The target is thymidylate synthase from Pseudomonadota, or possibly one domain of it.

Target sequence: MGQVELRLSDCVRIARDVMARQVGEDVVMLDLARGDYFGLDSVGARVWQLMGEGKTLAEVCNVMMQEYEVSRETIEHDVTMLAEELAARGLIIPG

Starting nanobody, numbered sequentially rather than by an antibody scheme: QVQLQESGGGLVQPGGSLRLSCAASGTLFSLNTMGWYRQAPGKERELVASISGYGKTKYAESVEGRFTISRDNVKNTLYLQMNSLKPEDTAMYYCRDQRTGSWGQGTQVTVSS

Predicted starting complex, target first:
């Protein structure tokens, strides 16, 4: 499992054996195949929710800029980094 | 791995000011909610202030109006500006990455004449 690079034009989806639960403003994810846990708090949890709606990463950035005071450069970097981290952990897949 | 290192503590007179810093390493800093906690002798560690990845803040009632939490997502640094310090603010102050649960080593703040 090497580095995963995703483009802003990509969509992602939740991997098959992953369960996610909203806890307040947070999301807790369990990878049933690996037995691993991963948590996201408020900002990251919102990004996760938007990715789950089938938006491209660019569309996720657009929504986040409407909801938060953040520059496009910053949100594009952060969304891409989060998506790559989640993919590296097997929690999302391109598609 | 997230590593957190606090600095900026010290001895200050009542009414004085200090600025604490927390240097963070690791990925995803910009998205993580960060917090400052404090622990006075004989007391439990308590939340002082938190700030979300993009700037939403919360403060303990005892510090609201006197303390300001902020972050620099380019430098991966969390700050706490502490004004109008009181002897009751004397404590070890800790930086925490609330997403990962990671803690720093702490920096001592002592408010005494």
């Amino acid at each position: 499992m090497g580095q995963v690079e995703l483009r802003l034009s990509d969509c992602v989806r939740i991997a098959r054996d992953v369960m996610a639960r909203q806890v307040g403003e947070d999301v807790v994810m369990l990878d049933l195949a690996r037995g691993d846990y991963f948590g996201l708090d408020s900002v990251g949890a919102r990004v996760w929710q938007l990715m789950g709606e089938g938006k491209t990463l660019a569309e996720v950035c657009n929504v986040m800029m409407q909801e938060y005071e953040v520059s496009r450069e910053t949100i594009e970097h952060d969304v891409t980094m989060l998506a790559e981290e989640l993919a590296a952990r097997g929690l999302i897949i391109p598609g | 791995q997230v590593q957190l290192q606090e600095s900026g503590g010290g001895l200050v007179q009542p009414g004085g000011s200090l600025r604490l810093s927390c240097a963070a390493s690791g990925t995803l800093f910009s998205l993580n909610t960060m917090g400052w906690y404090r622990q006075a002798p004989g007391k439990e560690r308590e939340l002082v202030a938190s700030i979300s990845g993009y700037g939403k803040t919360k403060y303990a009632e005892s510090v609201e109006g006197r303390f300001t939490i902020s972050r620099d997502n380019v430098k991966n640094t969390l700050y706490l500006q502490m004004n109008s310090l009181k002897p009751e603010d004397t404590a070890m102050y800790y930086c925490r990455d609330q997403r990962t649960g990671s803690w720093g080593q702490g920096t001592q703040v002592t408010v005494s004449s």

Nothing here was measured: all structures and effects on binding are computed predictions.

The starting nanobody is the first reference, and the first design edits its Thr27 to Tyr, Ser52 to Asp and Tyr54 to His. Thr27 and Ser52 only graze the target, while Tyr54, in CDR2, nestles among the target's Val43, Tyr68, Val70 and Ile75 and hydrogen-bonds to Asp78. The combination is predicted to impair binding severely, leaving no reliable pose. A smaller, more polar ring may suit that greasy pocket poorly.

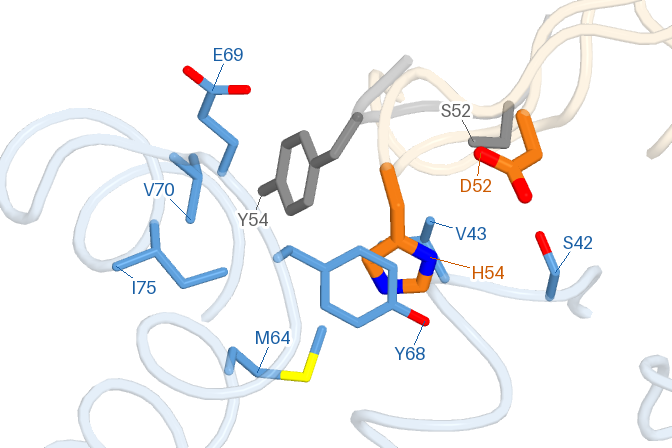
Tyr54 to His and Ser52 to Asp overlaid on the reference pose near the target's Ser42, Val43 and Tyr68, with old side chains gray, new ones orange and target residues blue. Dashes in these pictures mark polar contacts in a single prediction; the text goes by what most predictions agree on, which may be fewer bonds.

In CDR1, the next design takes Leu31 to His, Asn32 to His and Thr33 to Lys. Leu31 rests against the target's Asp78 and Leu82, Asn32 brushes Asp41, and Thr33 hydrogen-bonds to Asp41 through both backbone and side chain. These edits are predicted to be very damaging, and the complex becomes uncertain. Lysine's charge complements aspartate, but it probably cannot reproduce threonine's short-range geometry.

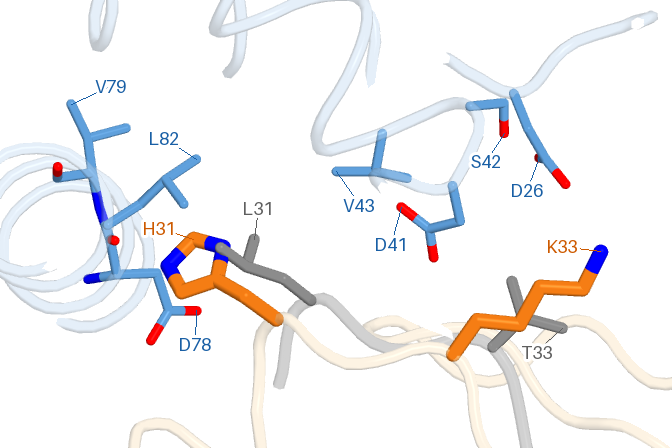
Leu31 to His and Thr33 to Lys near the target's Asp41, Asp78 and Leu82.

Leu31 to Val shortens the side chain lying on the target's Leu82. It comes with Ser52 to Asp and Gly53 to Leu, both at the fringe of the target's Val43. Binding is predicted to be greatly impaired, with no dependable placement. Lost reach at 31 or crowding at 53 could be responsible.

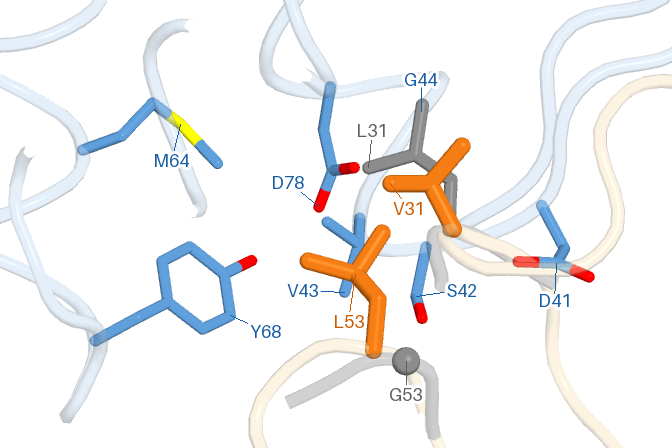
Leu31 to Val and Gly53 to Leu overlaid on the reference pose near the target's Val43 and Asp78.

Another design pairs Leu31 to Val with Arg99 to Pro. This CDR3 arginine lies along the target's Gly39 and Leu40, hydrogen-bonding to the Gly39 backbone. The pair is predicted to be highly damaging, and no clear pose emerges. Proline cannot donate that bond and constrains the loop, though the valine may contribute too.

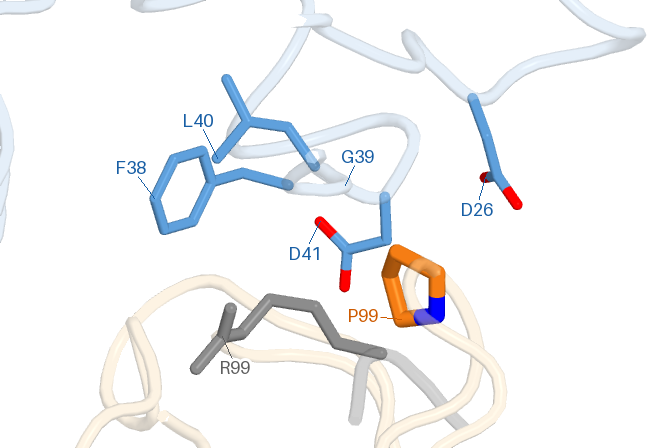
Arg99 to Pro beside the target's Gly39, Leu40 and Asp41.

Next come Leu28 to Phe, Thr33 to Asp and Tyr54 to Phe. In the reference, these positions meet the target's Leu82, Asp41 and the Val43 pocket, respectively. The design is predicted to impair binding sharply and has no trustworthy pose. Placing one aspartate against another is a plausible cause, since their charges repel.

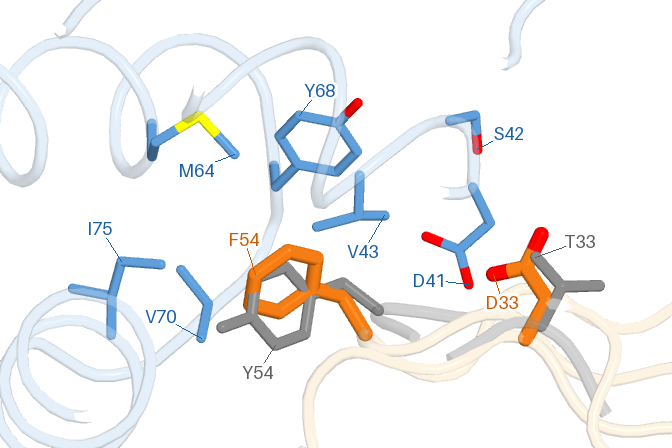
Tyr54 to Phe and Thr33 to Asp near the target's Asp41, Val43 and Tyr68.

Leu31 to Phe and Arg99 to Tyr put rings where the binder meets the target's Asp78 and Leu82, and its Gly39 and Leu40. Together they are predicted to impair binding. Phe31 adds contact with Val43 and Gly44, while Tyr99 hydrogen-bonds to Asp26 instead of Gly39. The backbones of binder residues 31 and 53 now bond to Asp41, but Thr33's no longer does. That rearrangement may be costly, although the contacts give no clear explanation.

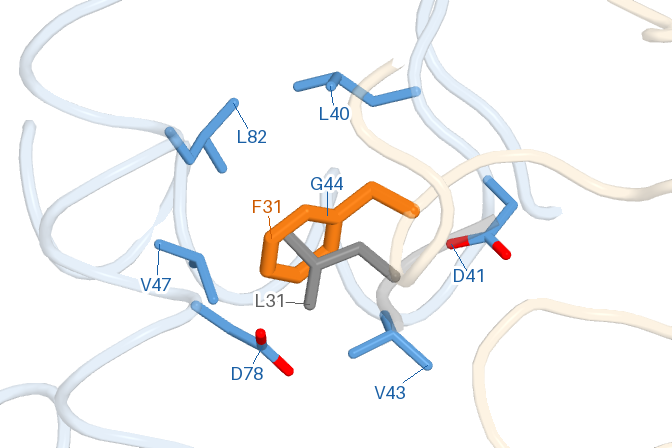
Leu31 to Phe among the target's Val43, Gly44, Asp78 and Leu82.

Thr33 to His and Tyr54 to Val alter both the partner of the target's Asp41 and the ring in the Val43 pocket. The result is predicted to be severely damaging, with no convincing complex. Valine is hydrophobic, but probably too short to fill the space.

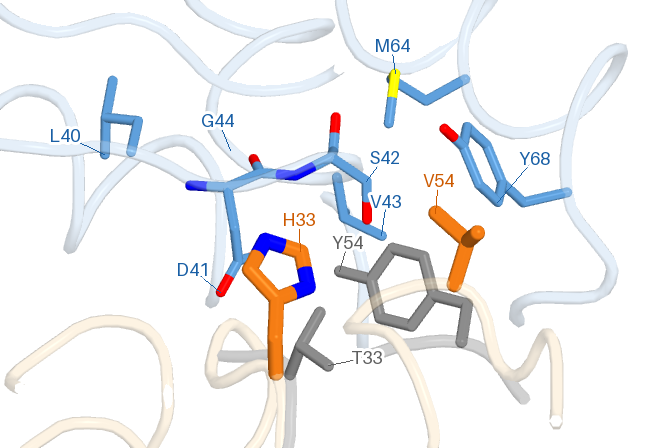
Tyr54 to Val and Thr33 to His overlaid on the reference pose near the target's Asp41, Val43 and Tyr68.

The same contacts are in play when Thr33 to His is joined by Tyr54 to Asn. This too is predicted to impair binding heavily, leaving the pose unresolved. Asparagine offers little to a nonpolar pocket, but the shared histidine could account for both losses.

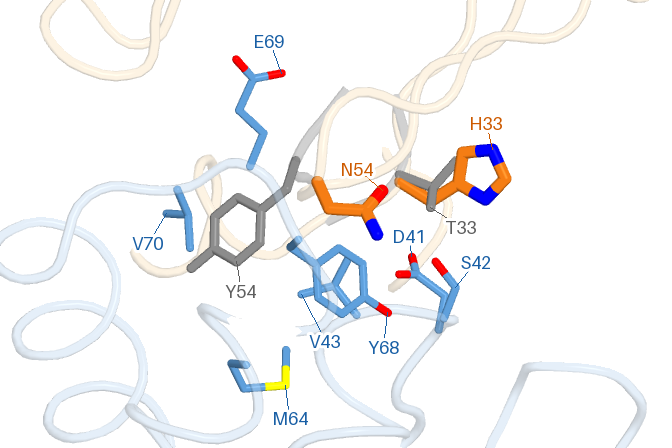
Tyr54 to Asn and Thr33 to His overlaid on the reference pose near the target's Asp41, Val43 and Val70.

The following design combines Asn32 to Arg, Tyr54 to Phe and Gly55 to Ser. Asn32 skims the target's Asp41, Tyr54 offers its hydroxyl to Asp78, and Gly55 has no lasting contact. The set is predicted to improve binding and becomes the reference, with all three edits carried forward.

The pose shifts. Arg32 hydrogen-bonds to the target's Gly39 backbone as Arg99 lets go of it, and Ser55 grazes Asp78. Phe54 loses the hydroxyl bond but keeps the pocket, adding Met64 and Val79. The binder's Leu28 moves from Leu82 to Leu40 and Leu86, and its Thr27 backbone bonds to Arg89. Better nonpolar packing may underlie the gain, though no edit can be credited alone. The earlier loss with Phe54 probably reflects its companions.

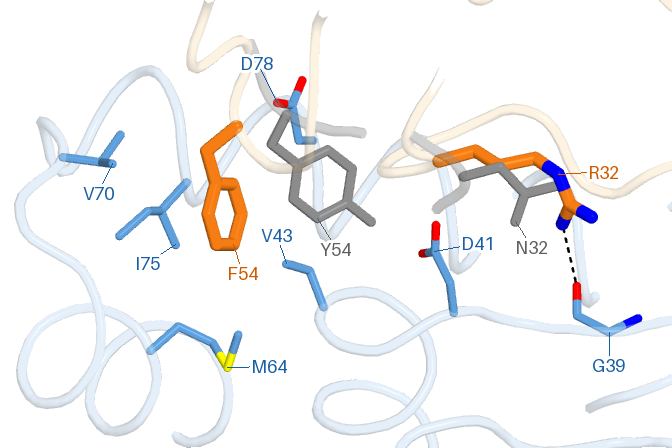
Tyr54 to Phe and Asn32 to Arg, with the two binders superposed, near the target's Gly39, Val43, Met64 and Asp78.

From this reference, a design edits Leu28 to Phe and Phe54 to Gln. Leu28 now sits among the target's Phe38, Leu40, Leu86 and Leu91, while Phe54 fills the Val43 pocket. The edits are predicted to be strongly damaging, and no firm pose remains. A ring may overfill the first site, and an amide may be too polar for the second.

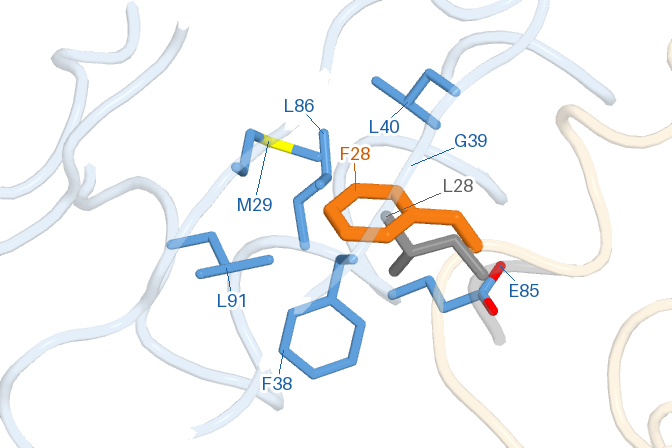
Leu28 to Phe overlaid on the reference pose near the target's Phe38, Leu40, Leu86 and Leu91.

Phe29 to Val and Ser55 to Pro change a residue whose backbone bonds to the target's Glu85 and one that lightly meets Asp78. Binding is predicted to be badly impaired, with the placement uncertain. The contacts alone do not explain this, but either edit might reshape its loop.

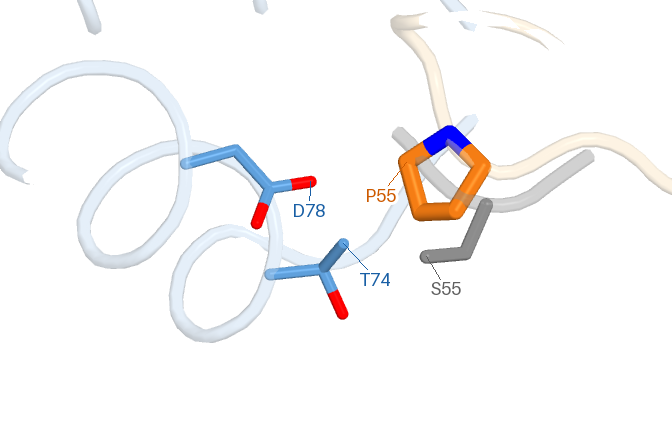
Ser55 to Pro overlaid on the reference pose beside the target's Thr74 and Asp78.

Back in CDR1, the edits are Thr27 to Lys, Leu28 to Arg and Leu31 to Trp. Thr27's backbone bonds to the target's Arg89, Leu28 occupies the Phe38 patch, and Leu31 touches Val43, Gly44, Asp78 and Leu82. The trio is predicted to be very damaging and yields no credible pose. Positive charges near Arg89 and extra bulk at 31 are both possible causes.

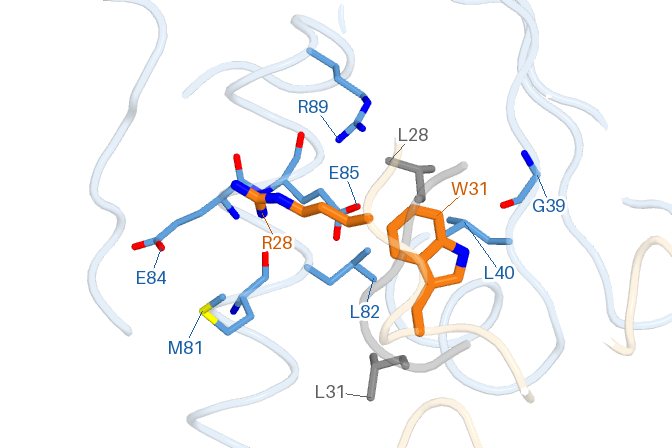
Leu31 to Trp and Leu28 to Arg overlaid on the reference pose near the target's Leu40, Leu82, Glu85 and Arg89.

Thr33 to Pro and Phe54 to Trp revisit the hydrogen bonds to the target's Asp41 and the ring in the Val43 pocket. This design is predicted to impair binding greatly. Trp54 keeps most pocket contacts and hydrogen-bonds to Asp78, but Pro33, lacking both hydroxyl and backbone NH, only brushes Gly39 and Asp41.

The binder shifts, its Leu28 leaving Phe38 and Leu40 and its Thr27 releasing Arg89. New contacts, including a salt bridge from Arg32 to the target's Glu85, apparently fail to compensate.

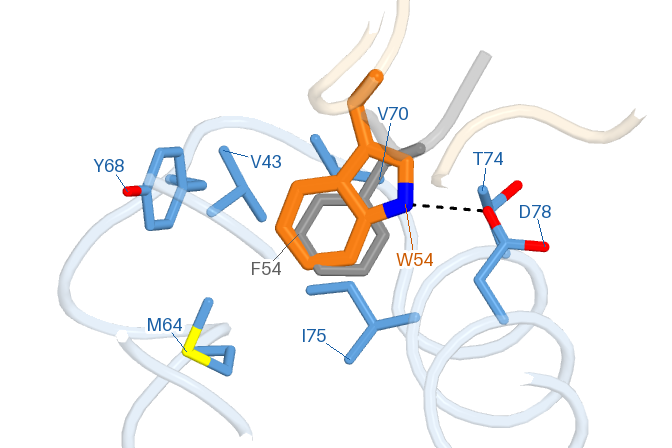
Phe54 to Trp among the target's Val43, Met64, Tyr68, Ile75 and Asp78.

Gly53 to Lys and Phe54 to Lys, beside and within the Val43 pocket, arrive with Arg99 to Gly. In this reference, Arg99 forms a salt bridge with the target's Asp26. The edits are predicted to be severely damaging, with no settled pose. Burying a charge while removing a salt bridge is probably expensive.

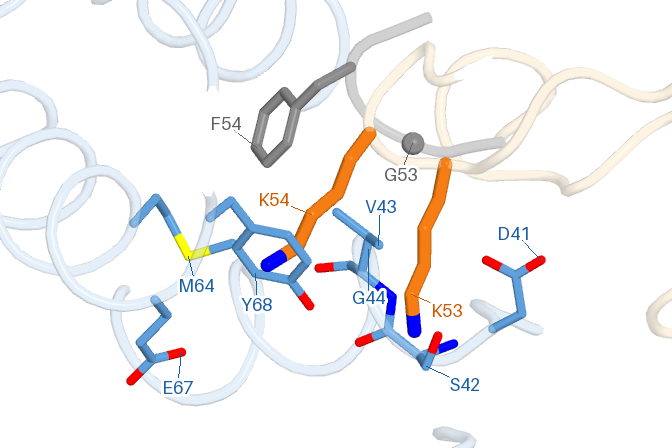
Phe54 to Lys and Gly53 to Lys overlaid on the reference pose near the target's Val43, Met64 and Tyr68.

Another design takes Ser30 to Arg and Gly53 to Val. Ser30 lies against the target's Met81 and Leu82 and bonds to Glu85 through backbone and side chain, while Gly53 skirts Val43. A large impairment of binding is predicted, and the pose is again unclear. Both sites may lack room for these side chains.

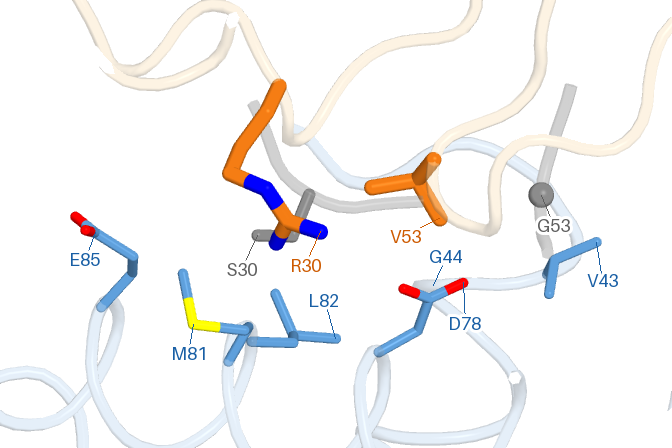
Ser30 to Arg and Gly53 to Val near the target's Val43, Met81, Leu82 and Glu85.

Ser30 to Thr changes the same partner of the target's Glu85, alongside Gln98 to Glu at a CDR3 position with no persistent contact. The pair is predicted to be advantageous, and both edits are kept. Thr30 retains serine's contacts, and Glu98 stays clear of the target. The added methyl may fit snugly against Met81 and Leu82, but the contacts do not reveal which edit helps.

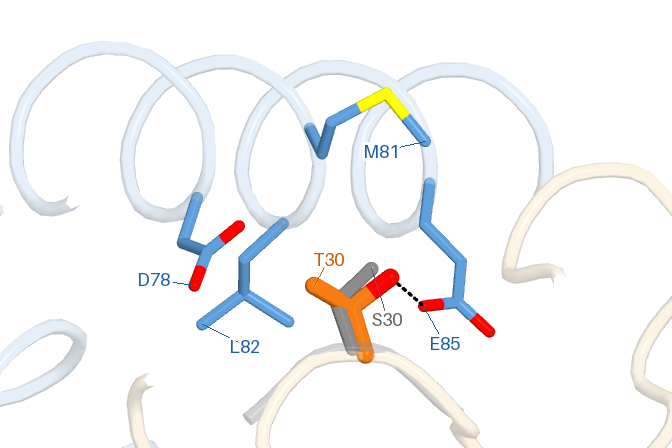
Ser30 to Thr beside the target's Asp78, Met81, Leu82 and Glu85.

That design is the best overall, with a confidently modelled interface and better predicted binding than the start. It carries Ser30 to Thr, Asn32 to Arg, Tyr54 to Phe, Gly55 to Ser and Gln98 to Glu.

Final sequence: QVQLQESGGGLVQPGGSLRLSCAASGTLFTLRTMGWYRQAPGKERELVASISGFSKTKYAESVEGRFTISRDNVKNTLYLQMNSLKPEDTAMYYCRDERTGSWGQGTQVTVSS

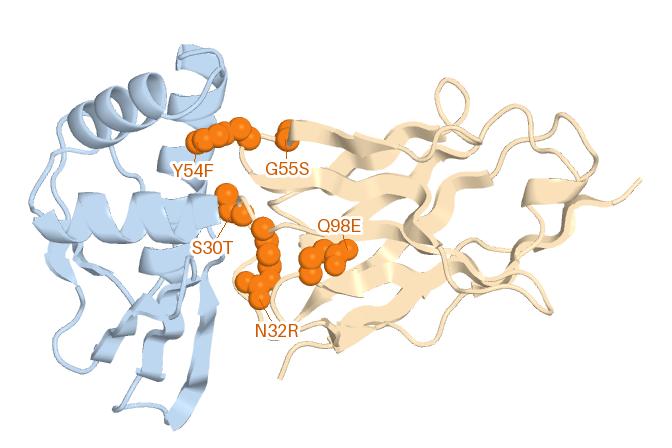
The whole final complex, with the target pale blue, the binder pale orange and side chains that differ from the start as orange spheres.

Against this target, the predictions favor hydrophobic side chains of moderate size: Phe54 in the pocket of the target's Val43, Met64, Tyr68, Val70 and Ile75, Leu28 on the Phe38 and Leu86 patch, and Leu31 between Val43 and Leu82. Around them, they favor small hydroxyl-bearing residues at binder positions 30 and 33 for the target's Glu85 and Asp41, and arginines at 32 and 99 for its Gly39 backbone and Asp26. The backbone of binder residues 27 and 29 should stay within reach of the target's Arg89 and Glu85.

They disfavor polar or charged residues at 54, replacing either leucine or Thr33, enlarging Gly53, and adding prolines to these loops. Every edit came with others, so these preferences are inferred from combinations.